# Reshaping a nanobody against a ribonuclease P protein

The target was the ribonuclease P protein component from Cyclobacterium: MRNCKFSKDERLHSKKSIKELFDKGSSFFLYPFKVICLDQEAAAENQILVSVSKRKLRKAVHRNYIKRRVKEAYRLNKFLLEEPGVTKKLIALVYVSQELMGYHKIEPKVKKILQKIPKAKFPKNE

The starting nanobody, numbered sequentially along its chain, was: DVQLQESGGGLVQAGGSLRLSCAASGSDGDDFEVGWWRQAPGKEREFVARIILDEFTDLADSVKGRFTISIDSAENTLALQMNRLKPEDTAVYYCFADFFGVYWGQGTQVTVSS

Predicted complex (target, then binder):
């Protein structure tokens, strides 16, 4: 059975870790997301930050609309990150579109991103 | 493609304040990281402050408690409020932004007299 819980420990909120992710991480683009990743060699869980560009979506209600759908798509599909021998990651999903995409558009994109992450090599967090 | 324009530099007495601004033009790309670096005569360019994802601030230890970095959403400009200025803060201040590549402004001179 898939684990669909999205606990506090899976949320990236540490200023130190966010700074390290942006200093040392590597990125790729899959519209509408810029994805930044960094390996966490000794970590117990993947940690994710979901961000929505204030320049693209200026109203907070629109940004919260997108954040909720991205987080739900992640929660239901994060099992795709659970590959044998794959190191836990710090992950940022940054939504960079002006479009207010519904869940049916967001979910396939998040799913494809989560399939790609375990197959890629990322820098390790010291 | 992206052009950054600084303003607000000048001459100020020690203990005084200045507010720098940086406006972006040319590209409406997302700002993953925006901030300020500075370069004093004879020194390498050094980090001052940044905002990551419009939310997470990071300041160099030498300016913590004195400088504040912010984004003015109405004008879509990056600002650096510099208080309790010291002669050691004298430098050319550069705005930077990351829009799928790092862009720099041309710099604005800040001079702090004793």

All structures and binding outcomes here were computed, not measured.

## Round 1: Phe32Trp/Asp54Glu

Phe32Trp/Asp54Glu had a favorable predicted effect on binding and became the parent sequence. In CDR1, Phe32 had rested on the target's Lys34, Val94 and Val96. Tryptophan gave up Val96 but reached Phe22 and Ile36, plausibly covering this largely hydrophobic patch better. In CDR2, position 54 remained packed and hydrogen-bonded against target Lys54. Either change could have contributed.

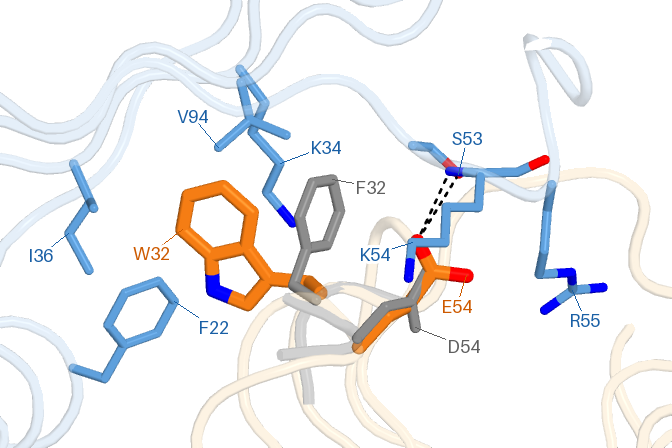
Phe32Trp/Asp54Glu near target Phe22, Ile36 and Lys54, with old side chains gray, new ones orange and target residues blue. These views use one predicted model apiece and draw its polar contacts as dashes; a bond that most other predictions lack is treated as absent in the text.

## Round 2: Trp32Asp/Glu33Asp

Trp32Asp/Glu33Asp seemed to hurt predicted binding and was dropped. Asp32 formed a salt bridge with target Lys34 but let go of Ile36 and Val94, while Asp33 only grazed Phe22. The ion pair probably could not repay the lost hydrophobic burial.

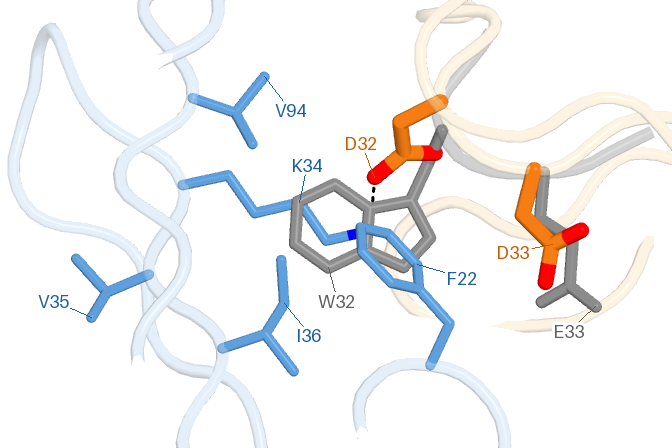
Trp32Asp/Glu33Asp with target Phe22, Lys34, Ile36 and Val94.

## Round 3: Asp31Phe/Glu33Asp

With Asp31Phe/Glu33Asp, the binder was predicted to hold the target about as firmly, so the parent stayed. Asp31 in CDR1 had been salt-bridged to target Arg55, whereas neither Phe31 nor Asp33 made a lasting contact. That bridge appeared dispensable, perhaps because exposed charges are already well served by water.

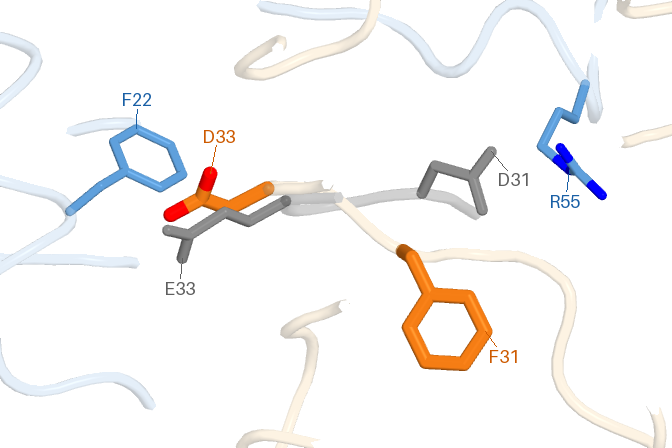
Asp31Phe/Glu33Asp with target Phe22 and Arg55.

## Round 4: Trp32Asp/Phe56Leu

In the Trp32Asp/Phe56Leu variant, modelled recognition of the target was poorer, and the parent was kept. Asp32 again traded the target's Ile36 and Val94 for a bridge to Lys34. In CDR2, Leu56 retained target Ile18 and exchanged Leu49 for Lys15. The repeated change made Asp32 the likelier cause.

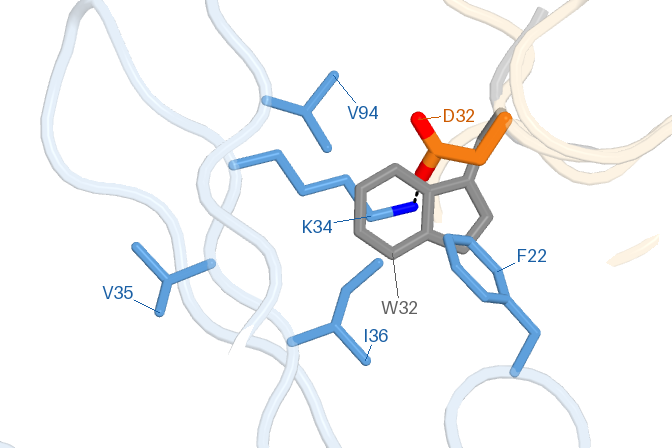
Trp32Asp with target Phe22, Lys34, Ile36 and Val94.

## Round 5: Ile52Lys/Phe100Tyr

The Ile52Lys/Phe100Tyr variant looked like a far worse binder in the prediction and was discarded. It had no reliable placement on the target. In the parent, Ile52 of CDR2 lay against the target helix at Ile18 and Phe22, and Phe100 of CDR3 against Phe29 and Lys34. A charge on that hydrophobic helix face may have been costly, although the tyrosine could not be excluded.

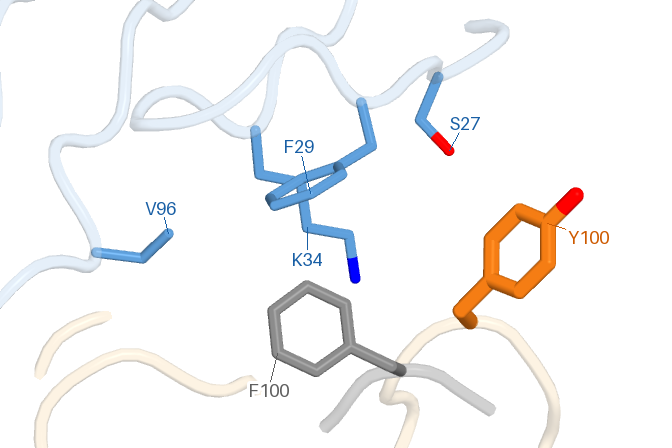
Phe100Tyr, laid onto the earlier design's pose, with target Ser27, Phe29, Lys34 and Val96.

## Round 6: Asp31Phe/Phe100Leu

The binder bearing Asp31Phe/Phe100Leu was predicted to outperform the parent and replaced it. Phe31 again lost the bridge to target Arg55, and Leu100 only brushed Lys34, so the changed residues' own contacts did not explain the gain. Neighbors may have settled better: binder Trp32 added target Ser27 and Val35, while binder Asp30 left Ser53 and Val96 for a salt bridge with Lys56.

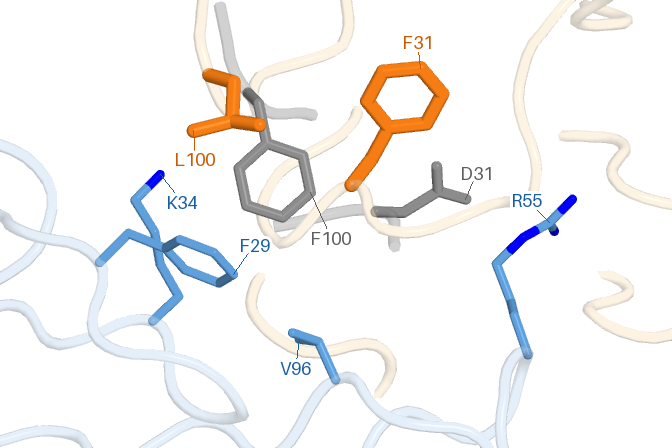
Asp31Phe/Phe100Leu with target Phe29, Lys34, Arg55 and Val96.

## Round 7: Ile52Trp/Phe99Ala

The computed effect of Ile52Trp/Phe99Ala on binding was strongly unfavorable, and neither change was kept. No convincing complex emerged. Tryptophan may have been too bulky for Ile52's place against target Ile18 and Phe22, while alanine removed the CDR3 ring that had covered target Lys34 and Val96. Crowding, lost packing or both could have been responsible.

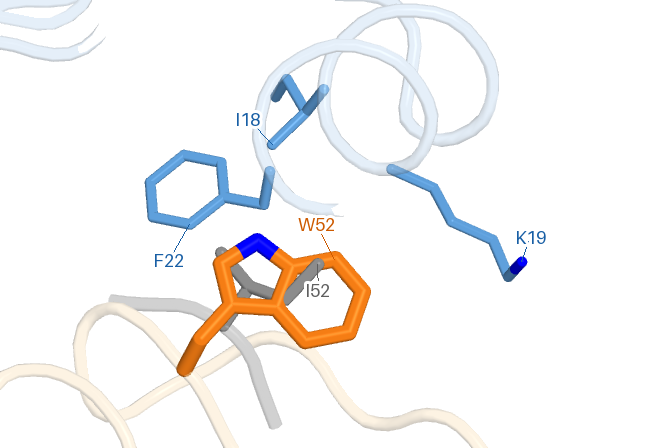
Ile52Trp with target Ile18, Lys19 and Phe22.

## Round 8: Gly29Ser/Trp32Tyr

Gly29Ser/Trp32Tyr appeared to weaken predicted binding, leaving the parent in place. In CDR1, Ser29 lost the backbone hydrogen bond that glycine had made to target Arg55. Tyr32 touched the target's Lys34, Val94 and Val96, as the original phenylalanine had, and missed Phe22 and Ile36. This suggested that a single ring was too small to span the patch, though the lost bond may also have mattered.

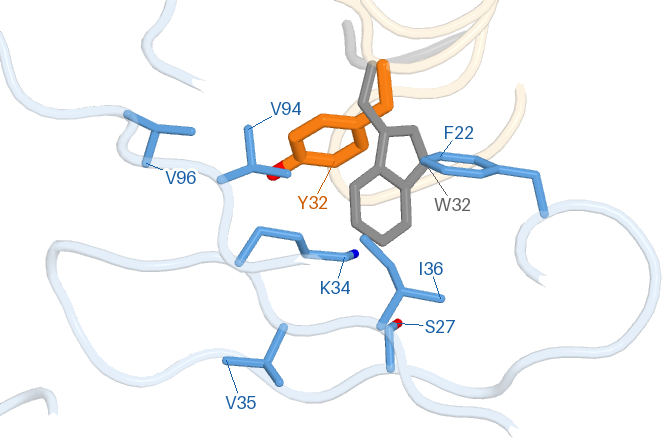
Trp32Tyr with target Phe22, Lys34, Ile36, Val94 and Val96.

## Round 9: Glu54Asp/Thr57Ile

With Glu54Asp/Thr57Ile, the modelled grip on the target was essentially unchanged, and the parent stood. Asp54 lost the hydrogen bond to the backbone of target Lys54 and only skimmed Lys54 and Arg55. Ile57 in CDR2 gave up a backbone hydrogen bond to target Lys15. Neither bond seemed essential, perhaps because the negative charge at 54 still complemented this basic loop.

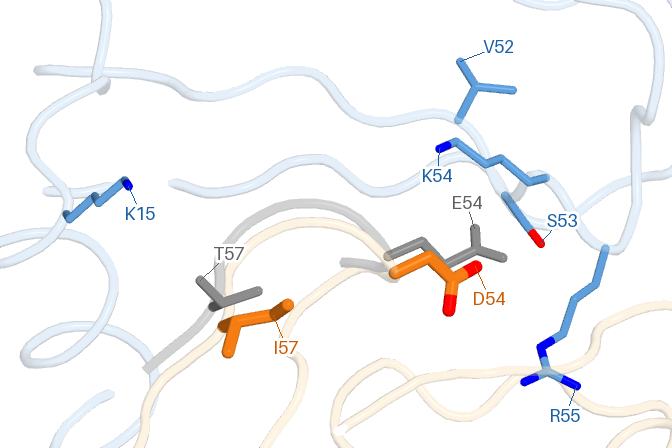
Glu54Asp/Thr57Ile with target Lys15, Lys54 and Arg55.

## Round 10: Phe56Leu/Thr57Ile

In the Phe56Leu/Thr57Ile variant, predicted recognition was better, and it became the parent. Phe56 had by then touched only target Ile18, whereas Leu56 lay against both Ile18 and Lys15. Ile57 again lost the bond to Lys15 and made no persistent contact. Leucine may have suited the helix surface better, which would put round 4's loss on Asp32, but it was not tested alone.

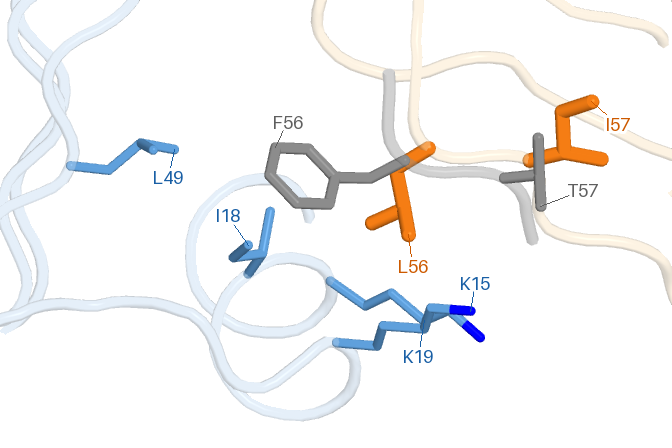
Phe56Leu/Thr57Ile with target Lys15, Ile18 and Lys19.

## Round 11: Gly29Asp/Trp32Asp

The Gly29Asp/Trp32Asp variant looked, by computation, like a worse binder than the parent and was set aside. Asp29 lost the backbone bond to target Arg55. Asp32 once more bridged to target Lys34 while abandoning Ser27, Val35, Ile36 and Val94. Even on this basic target, added acids apparently could not substitute for packing.

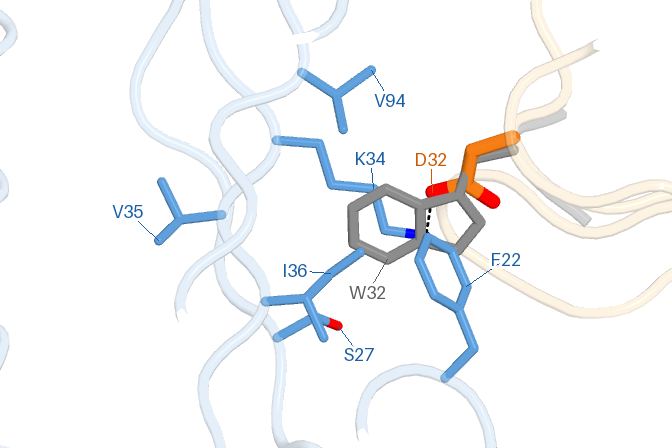
Trp32Asp with target Phe22, Lys34, Val35, Ile36 and Val94.

## Round 12: Trp32Lys/Glu54Tyr

The binder bearing Trp32Lys/Glu54Tyr was predicted to fall far short of the parent and was not retained. Its position on the target was uncertain. Lysine replaced the broad ring with a positive charge where target Lys34 had been a neighbor, and tyrosine removed the acid facing target Lys54. Both plausibly worsened the electrostatic match.

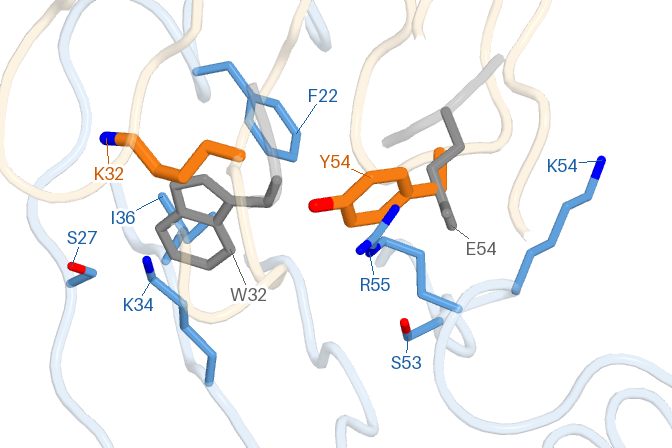
Trp32Lys/Glu54Tyr with target Phe22, Lys34, Ile36 and Lys54.

## Round 13: Glu33Thr/Glu54Ile

Glu33Thr/Glu54Ile had a strongly unfavorable predicted effect, so the parent carried on. Thr33 grazed target Phe22 just as glutamate had. Ile54 still packed against target Lys54 but lost the hydrogen bond to its backbone. Since Asp54 had lost that bond in round 9 without evident cost, removing negative charge, here at both positions, was the more consistent explanation.

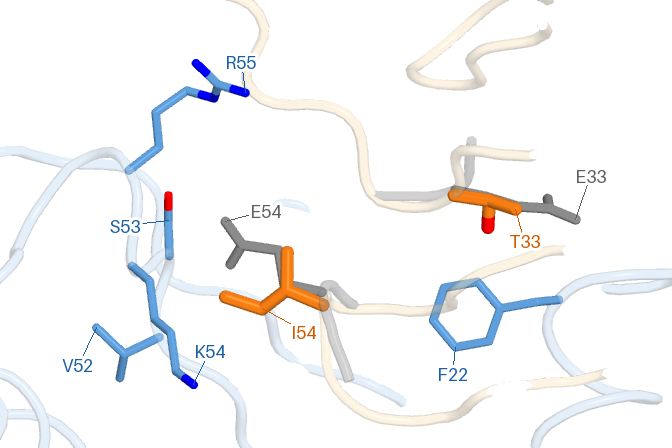
Glu33Thr/Glu54Ile with target Phe22, Lys54 and Arg55.

## Round 14: Glu54Gln/Leu56Gln

Glu54Gln/Leu56Gln seemed to hurt modelled binding badly and was dropped. No dependable binding mode was found. Gln54 kept glutamate's shape without its charge, while Gln56 put a polar amide where leucine had met target Lys15 and Ile18. The result fitted a need for an acid at 54, but lost hydrophobic contact could also have explained it.

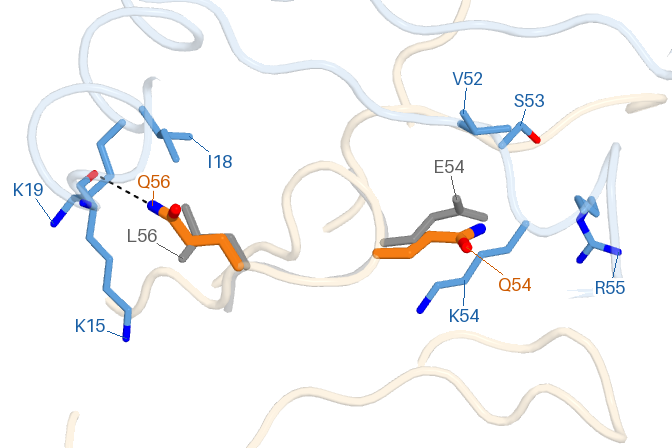
Glu54Gln/Leu56Gln with target Lys15, Ile18, Lys54 and Arg55.

## Round 15: Gly29Lys/Asp30Tyr

With Gly29Lys/Asp30Tyr, the binder was predicted to hold the target more firmly, and this became the parent. Unlike serine and aspartate, Lys29 preserved the backbone bond to target Arg55. Asp30 had hydrogen-bonded to target Ser53 and touched Lys56 and Val96; Tyr30 instead packed against Ser53, Arg55 and Val96. Binder Glu54 and Phe99 gained hydrogen bonds to target Arg55 and Lys34, respectively, though binder Asp28 lost a bridge to Lys56. Better aromatic packing may have outweighed the less favorable net charge.

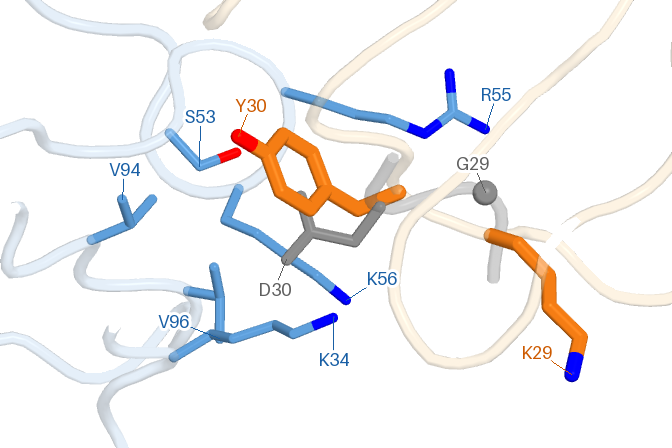
Gly29Lys/Asp30Tyr with target Ser53, Arg55, Lys56 and Val96.

## Round 16: Leu53Trp/Phe99Trp

In the Leu53Trp/Phe99Trp variant, computed recognition was far poorer, and the parent was kept. The complex could not be placed with confidence. Leu53 in CDR2 had fitted against target Phe22 and Val94, and Phe99 against Phe29, Lys34 and Val96. One or both sites probably lacked room for tryptophan.

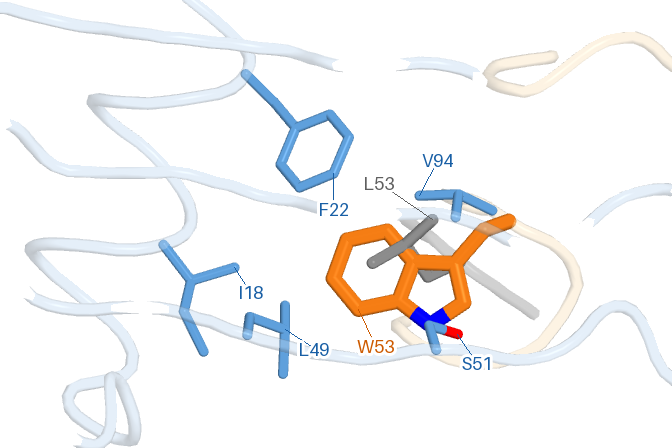
Leu53Trp with target Ile18, Phe22, Leu49 and Val94.

## What this target wants from a binder

The best design came from round 15 and was predicted to bind far better than the start. It carried Gly29Lys/Asp30Tyr/Asp31Phe/Phe32Trp/Asp54Glu/Phe56Leu/Thr57Ile/Phe100Leu: DVQLQESGGGLVQAGGSLRLSCAASGSDKYFWEVGWWRQAPGKEREFVARIILEELIDLADSVKGRFTISIDSAENTLALQMNRLKPEDTAVYYCFADFLGVYWGQGTQVTVSS

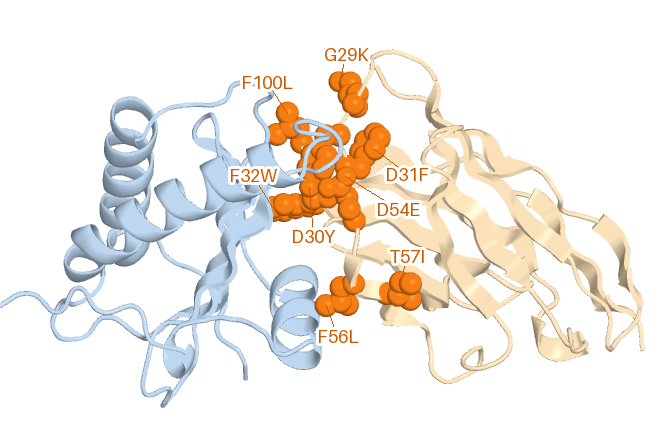
The final complex, with the target pale blue, the binder pale orange and side chains that differ from the start as orange spheres.

Changes always came in pairs, so individual preferences remained inferences. The predictions favored a hydrophobic center, with binder Trp32 spanning target Phe22, Lys34, Ile36 and Val94, flanked by aromatic Tyr30 and Phe99 over target Val96. Medium-sized aliphatic residues suited binder positions 52, 53 and 56 along the helix carrying target Ile18 and Phe22, and leucine served at 100 against target Phe29.

Around that center, the models favored an acid at binder position 54 facing target Lys54, and a backbone hydrogen bond from position 29 to target Arg55. Binder Asp28, Arg50, Glu55 and Asp58 formed salt bridges with target Arg55, Asp23, Lys54 and Lys19, respectively, but were never varied.

The predictions argued against a smaller or charged residue at binder position 32, loss of the acid at 54, lysine at 52, glutamine at 56, tryptophan at 52 or 53, and alanine or tryptophan at 99. Negative charge appeared useful in particular places on this basic target, but not at the expense of hydrophobic fit.